Scientist: Which surface does this 68-residue minibinder cover on its target, a SnoaL-like domain-containing protein?

Target: MSNTVSTLLLRNLHDVFGEIDPTRRRAAIDEIFHEDAVFCDPKGGIFRGRDEIDRIATVIKASHPDFHYQPISQPEEMGDGGRVRWVSGSPGKPPAYAGTDFAIVRDGKIAAVYLFFDDLPN

Starting binder: MTARERREEIRALKRYLRVLKYSLEIYLKEAANGNGAVAEVIRDIRREIRAVRRRLRELEAEERAERQ

Here is the predicted structure of the unmutated complex.
Amino acid sequence: MSNTVSTLLLRNLHDVFGEIDPTRRRAAIDEIFHEDAVFCDPKGGIFRGRDEIDRIATVIKASHPDFHYQPISQPEEMGDGGRVRWVSGSPGKPPAYAGTDFAIVRDGKIAAVYLFFDDLPN
Amino acid sequence: MTARERREEIRALKRYLRVLKYSLEIYLKEAANGNGAVAEVIRDIRREIRAVRRRLRELEAEERAERQ
């Protein structure tokens, strides 16, 4: 049973970057990312493989432990790739960040994710 | 907080509430398509909607009291 590009994009938001528990977060990474997957962040970081992706996700969660991520529109698919636009912030408060994740999917798992920060919506 | 800051937060929370409603629709569609992992997400989004509505009520009450 393969995950769609849309499903994988949404799982990355909620089950990885929205998940504070490190054991649950690592399990999600193992399930949705290829072992050789690449995560690229807007500061120029390139993280290769599940261990490095888990490390950067942990750093991000440590910076904002209570942040959660919401898609702001339906994920868009194009071939083996797709994107989702999102906002993030503390519960009950206006979002602090907005961004876009672009992913390439291979064989039902994420092969690459490119994270972009966007301006907050008006 | 100032009156300007309160008005800006009210506007930002109303925009966020629209986002949460769209997000909920997205995940309800995922659940309908057989993605069993989203029940917790849906509960979380509904809880967040309630929190945002509660905060809006507080700010709007403060705004009314200030105008009187």
């Amino acid at each position: 049973m393969s995950n769609t590009v849309s499903t994988l994009l949404l799982r990355n938001l909620h089950d990885v970057f929205g998940e504070i528990d490190p054991t649950r977060r690592r399990a999600a990474i193992d399930e949705i990312f290829h072992e050789d997957a690449v995560f690229c962040d807007p500061k120029g970081g390139i993280f290769r493989g599940r261990d490095e992706i888990d490390r950067i996700a942990t750093v991000i969660k440590a910076s904002h432990p209570d942040f959660h991520y919401q898609p702001i529109s339906q994920p868009e698919e194009m071939g083996d790739g797709g994107r989702v636009r999102w906002v993030s912030g503390s519960p009950g408060k206006p979002p602090a960040y907005a961004g876009t994740d672009f992913a390439i999917v291979r064989d039902g798992k994420i092969a690459a994710v490119y994270l972009f920060f966007d301006d907050l919506p008006n | 907080m100032t009156a300007r800051e309160r008005r800006e937060e009210i506007r930002a929370l109303k925009r966020y509430l629209r986002v949460l409603k769209y997000s909920l629709e997205i995940y309800l569609k995922e659940a309908a398509n057989g993605n069993g992992a989203v029940a917790e997400v849906i509960r979380d989004i509904r809880r967040e909607i309630r929190a945002v509505r509660r905060r809006l009520r507080e700010l709007e009450a403060e705004e009314r009291a200030e105008r009187q």

Colleague: Its two helices lie across the target's helical Leu10 and His14, a strand from His68 to Pro71, and a loop from Pro91 to Pro95. All structures and outcomes here come from comparing computed models of the interface, not from measurement. Each design is compared with the template, the best binder so far.

Scientist: What does Asp44Leu/Glu48Ile do?

Colleague: In the binder's second helix, Asp44 grazes target His14, while Glu48 rests against Pro91 and hydrogen-bonds to His68 and the Gly92 backbone. Computed binding goes down sharply, and the binder has no reliable placement. Losing those hydrogen bonds may matter, though neither swap is tested alone.

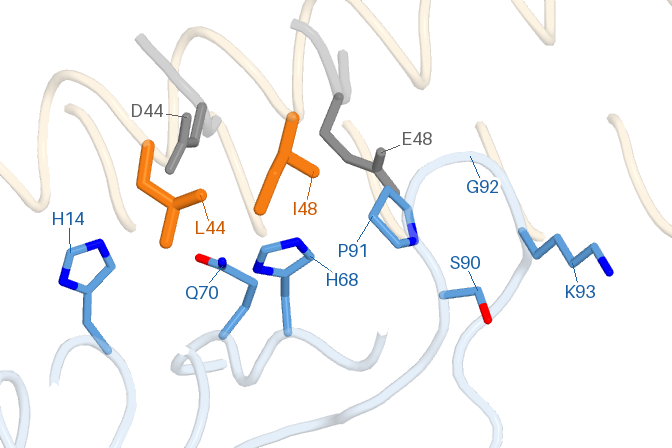
Glu48Ile and Asp44Leu near target His14, His68 and Gly92, with old side chains gray, new ones orange and target residues blue. Each close-up shows one of several predicted models, with close polar atoms joined by dashes; a bond that most other predictions lack is treated as absent in the text.

Scientist: And Ser23His/Ile26Gln, in the first helix?

Colleague: Ser23 hydrogen-bonds to target Gln70, and Ile26 nestles among target Leu10, Pro71, Ser73 and Gln74. The modelled interface deteriorates. The binder shifts, with His23 bonding to the target's Ile72 backbone and Gln26 only brushing Gln74. This patch probably suits a small residue beside a hydrophobic one.

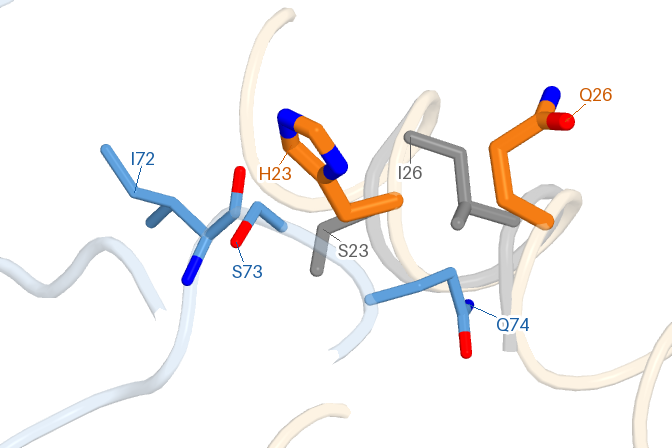
Ser23His and Ile26Gln near target Ile72, Ser73 and Gln74, with the old binder laid onto the new pose.

Scientist: What about Tyr27Arg/Glu48Gly?

Colleague: Tyr27, in the first helix, covers target Leu10 and Pro71, while Glu48 links target His68 and Gly92. This design underperforms badly in silico, with no dependable pose. Arginine is likely a poor substitute for a ring on that nonpolar patch, and glycine removes a bonding side chain and may loosen the helix.

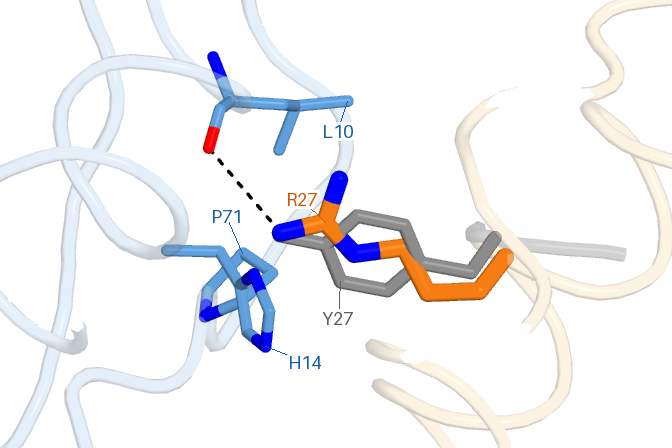
Tyr27Arg near target Leu10, His14 and Pro71.

Scientist: How does Tyr16Asp/Tyr27Met fare?

Colleague: Tyr16, also in the first helix, hydrogen-bonds to target His68 and leans on Lys93 and Pro95; Tyr27 sits on the Leu10 patch. Computed binding goes far down. The pose is too uncertain to read contacts from, but removing both rings plausibly costs packing at separate sites.

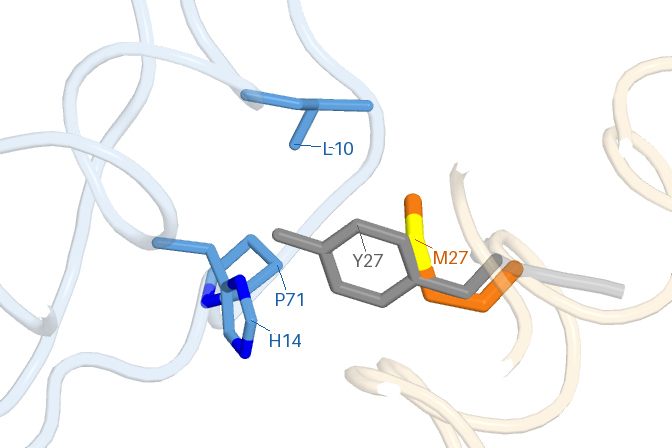
Tyr27Met near target Leu10, His14 and Pro71, with the variant laid onto the earlier pose.

Scientist: What happens with Glu9Tyr/Ile45Thr?

Colleague: Glu9, early in the first helix, touches target Pro94, and Ile45, in the second, just reaches target Gln70. The modelled interface deteriorates severely, leaving no trustworthy arrangement. Those modest contacts do not explain so large an effect.

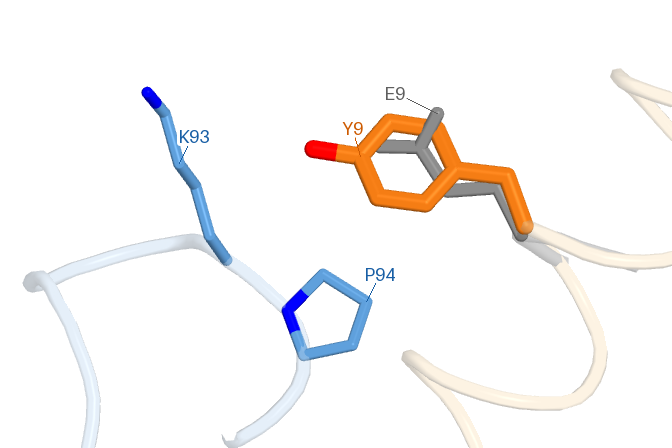
Glu9Tyr near target Lys93 and Pro94, with the variant laid onto the earlier pose.

Scientist: And Asp44Leu/Glu48Arg?

Colleague: Again, Asp44 skims target His14 and Glu48 bonds to target His68 and Gly92. Computed binding goes down steeply, and no clear pose emerges. Arginine's length and opposite charge may fit poorly here, but Leu44 could also be responsible.

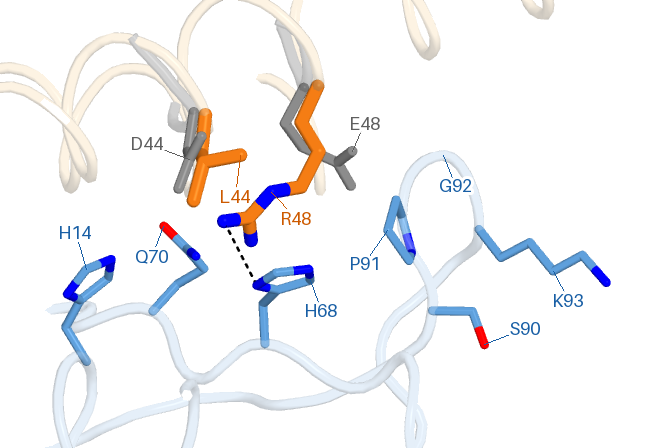
Glu48Arg and Asp44Leu near target His14, His68 and Gly92.

Scientist: What comes of Asn35Arg/Glu48Ser?

Colleague: Asn35, in the binder's connecting loop, lightly touches target Thr7, while Glu48 spans the target's strand and loop. The design underperforms in silico. Arg35 settles against Thr7, but Ser48 hardly reaches His68 and Pro91. Serine seems too short to keep glutamate's hydrogen bonds.

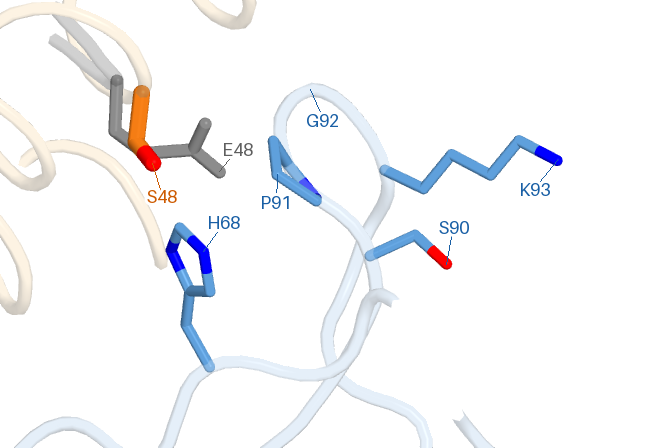
Glu48Ser near target His68, Pro91 and Gly92.

Scientist: How about Tyr27Trp/Lys29Glu?

Colleague: Tyr27 lies on target Leu10 and Pro71, and nearby Lys29 grazes target Gln74. Computed binding is essentially unchanged, so the template stays. Trp27 keeps both contacts and adds target His14, while Glu29 hydrogen-bonds to Gln74. Another aromatic ring appears acceptable, although extra contacts bring no evident gain.

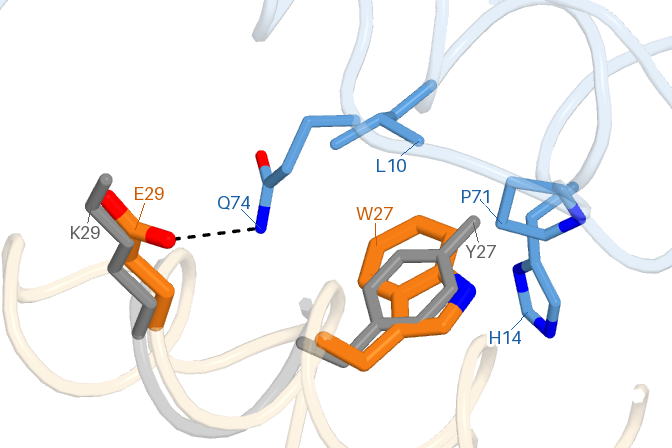
Tyr27Trp and Lys29Glu near target Leu10, His14, Pro71 and Gln74.

Scientist: What does Lys29Arg/Val41Ala do?

Colleague: Lys29 has that faint contact with Gln74, and Val41, in the second helix, rests on target His14. The modelled interface improves, and this becomes the template. Arg29 and Ala41 keep much the same contacts, but binder Ser23 trades its bond with target Gln70 for one to the Pro71 backbone. Binder Tyr16 also gains target Pro94. Perhaps the smaller alanine lets the helices settle differently, though its share is not isolated.

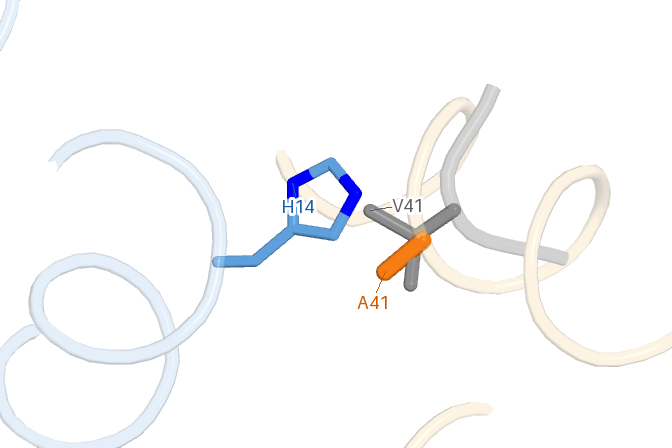
Val41Ala beside target His14.

Scientist: And Leu13Val/Ala41Ser?

Colleague: Leu13, in the first helix, contacts target Lys93 and Pro94, and Ala41 meets target His14. Computed binding goes down. Ser41 still meets His14, but Val13 scarcely reaches Pro94. Shorter reach toward the loop is a plausible cause, and both new residues are also less suited to helices.

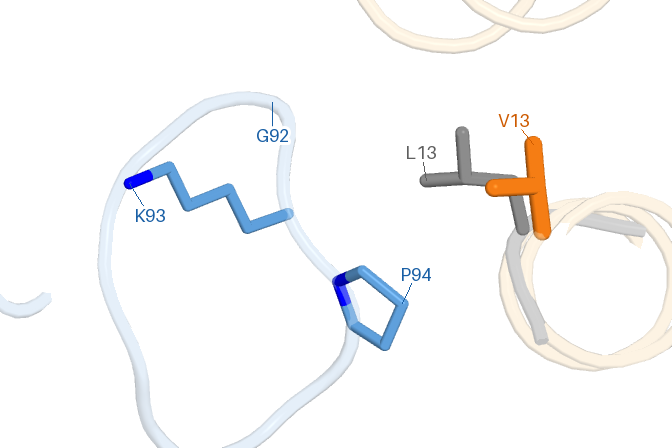
Leu13Val near target Gly92, Lys93 and Pro94.

Scientist: What about Val38Met/Ala51Val?

Colleague: Both sit in the second helix without consistent target contact. The design outperforms the template in silico, so both swaps carry forward. Met38 reaches target Leu10, and Val51 brushes target Gly92. The longer methionine may extend the hydrophobic packing, but either swap could contribute.

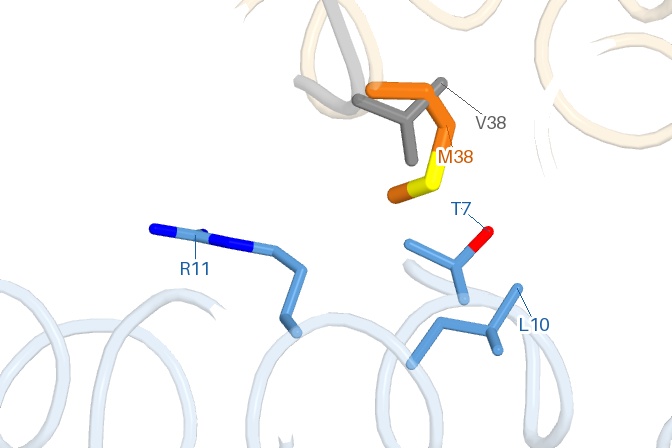
Val38Met near target Thr7, Leu10 and Arg11.

Scientist: How does Val19Ile/Ile45Thr fare?

Colleague: Val19, in the first helix, lies against target Ile72, and Ile45 now rests on target Gln70. Computed binding goes up, making this the template. Ile19 lightly touches target Ile72, Val87 and Pro121, while Thr45 hydrogen-bonds to Gln70, whose amide plausibly welcomes a hydroxyl partner. Since Ile45Thr also accompanies Glu9Tyr in a much poorer design, the partner swap or the surrounding sequence seems to matter.

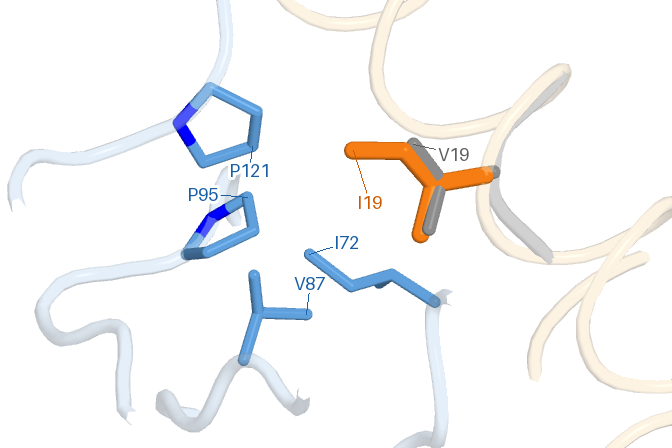
Val19Ile near target Ile72, Val87, Pro95 and Pro121.

Scientist: What happens with Ala12Gly/Val52Ser?

Colleague: Ala12, in the first helix, sits against target Pro94, and Val52, in the second, skims target Gly92. The modelled interface deteriorates. Ser52 keeps its light contact, but Gly12 largely loses Pro94. Removing the methyl group probably costs packing and helix stability, though Ser52 may play a part.

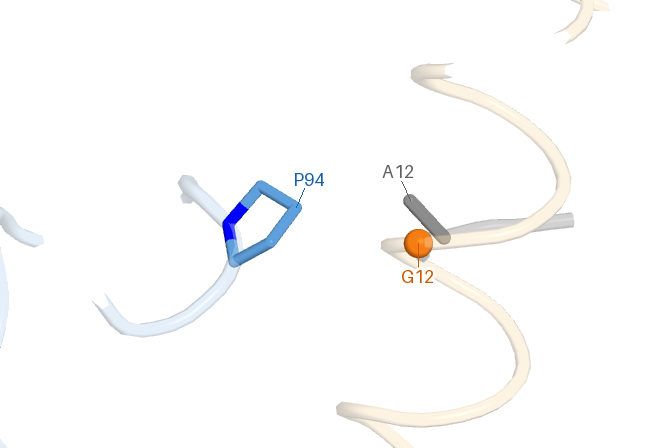
Ala12Gly beside target Pro94.

Scientist: And Tyr22Val/Asn35Ala?

Colleague: Tyr22, in the first helix, leans on target Ile72, and Asn35 now hydrogen-bonds to target Thr7. In silico the result is about level, and neither swap is kept. Val22 grazes Ile72 and Ser73, and Ala35 touches Thr7 without the bond. Binder Ile19 closes onto Ile72, which may compensate.

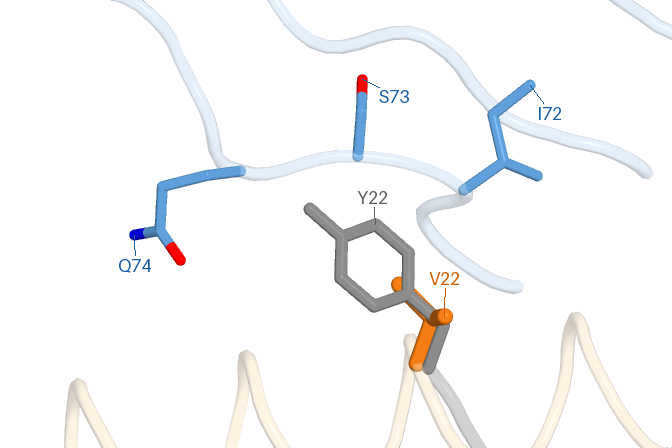
Tyr22Val near target Ile72, Ser73 and Gln74.

Scientist: What comes of Tyr22Leu/Glu48Tyr?

Colleague: Tyr22 contacts target Ile72, while Glu48 lies against target His68 and Pro91 and bonds to the Gly92 backbone. This design underperforms in silico. Leu22 only brushes Ile72, and Tyr48 keeps the packing but loses the hydrogen bond. That suggests bulk alone is insufficient at position 48.

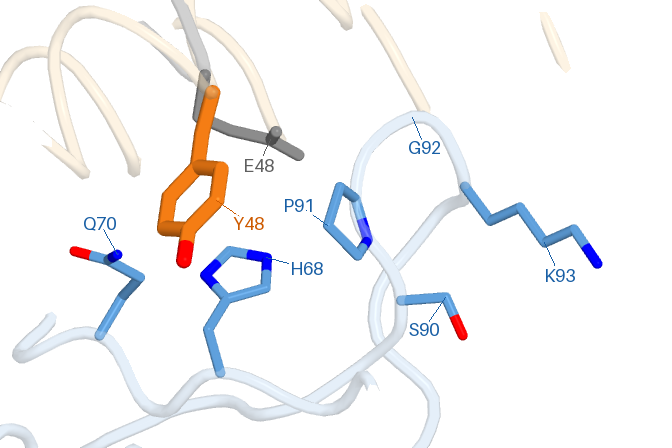
Glu48Tyr near target His68, Pro91 and Gly92.

Scientist: How about Tyr22Val/Glu48Asn?

Colleague: The same contacts are in play, Tyr22 with target Ile72 and Glu48 with target His68, Pro91 and Gly92. Computed binding holds roughly steady, and the template stays. Val22 makes only light contact, while Asn48 hydrogen-bonds to His68 and the Gly92 backbone. Hydrogen bonding therefore seems more important here than negative charge.

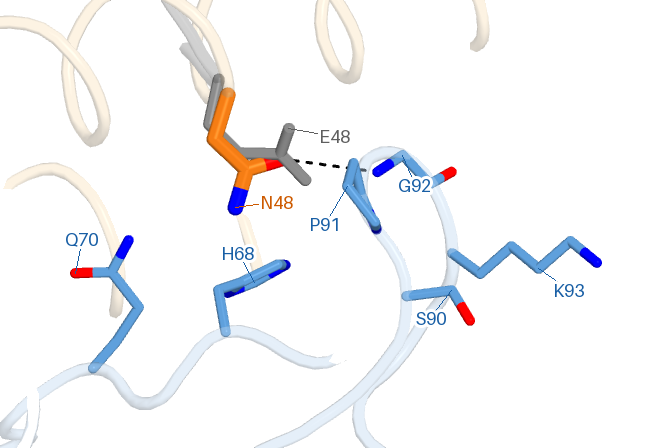
Glu48Asn near target His68, Pro91 and Gly92.

Scientist: Which design is best overall?

Colleague: The one carrying Val19Ile/Lys29Arg/Val38Met/Val41Ala/Ile45Thr/Ala51Val. It far outperforms the starting binder in silico, and its interface is predicted with confidence.

Final binder: MTARERREEIRALKRYLRILKYSLEIYLREAANGNGAMAEAIRDTRREIRVVRRRLRELEAEERAERQ

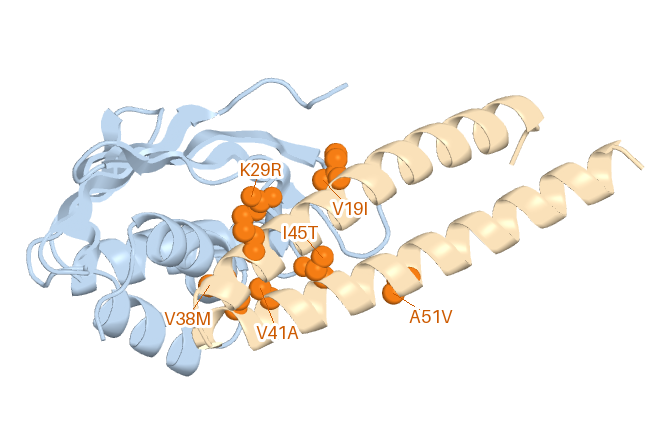
The whole final complex, with the target pale blue, the binder pale orange and side chains that differ from the start as orange spheres.

Scientist: So what does this target want from a binder?

Colleague: The swaps come in pairs, so preferences at single positions are inferences. On the first helix, the predictions favor nonpolar cover for the target's Pro94 loop from Ala12, Leu13 and Tyr16, with that tyrosine also bonding to target His68. They favor a small Ser23 against the strand, and hydrophobic Ile26 with an aromatic residue at 27 over target Leu10 and Pro71.

On the second helix, they favor Met38 reaching target Leu10, a small Ala41 against His14, and Thr45 bonding to Gln70. Position 48 does best with glutamate or asparagine, which can bond to the target's Gly92 backbone. Binder positions 22, 29 and 35 look more tolerant.

The predictions argue against trimming the side chains at 12 and 13, combining bulk at 23 with polarity at 26, removing the rings at 16 and 27, or giving position 48 a side chain that loses the hydrogen bond to the target's backbone.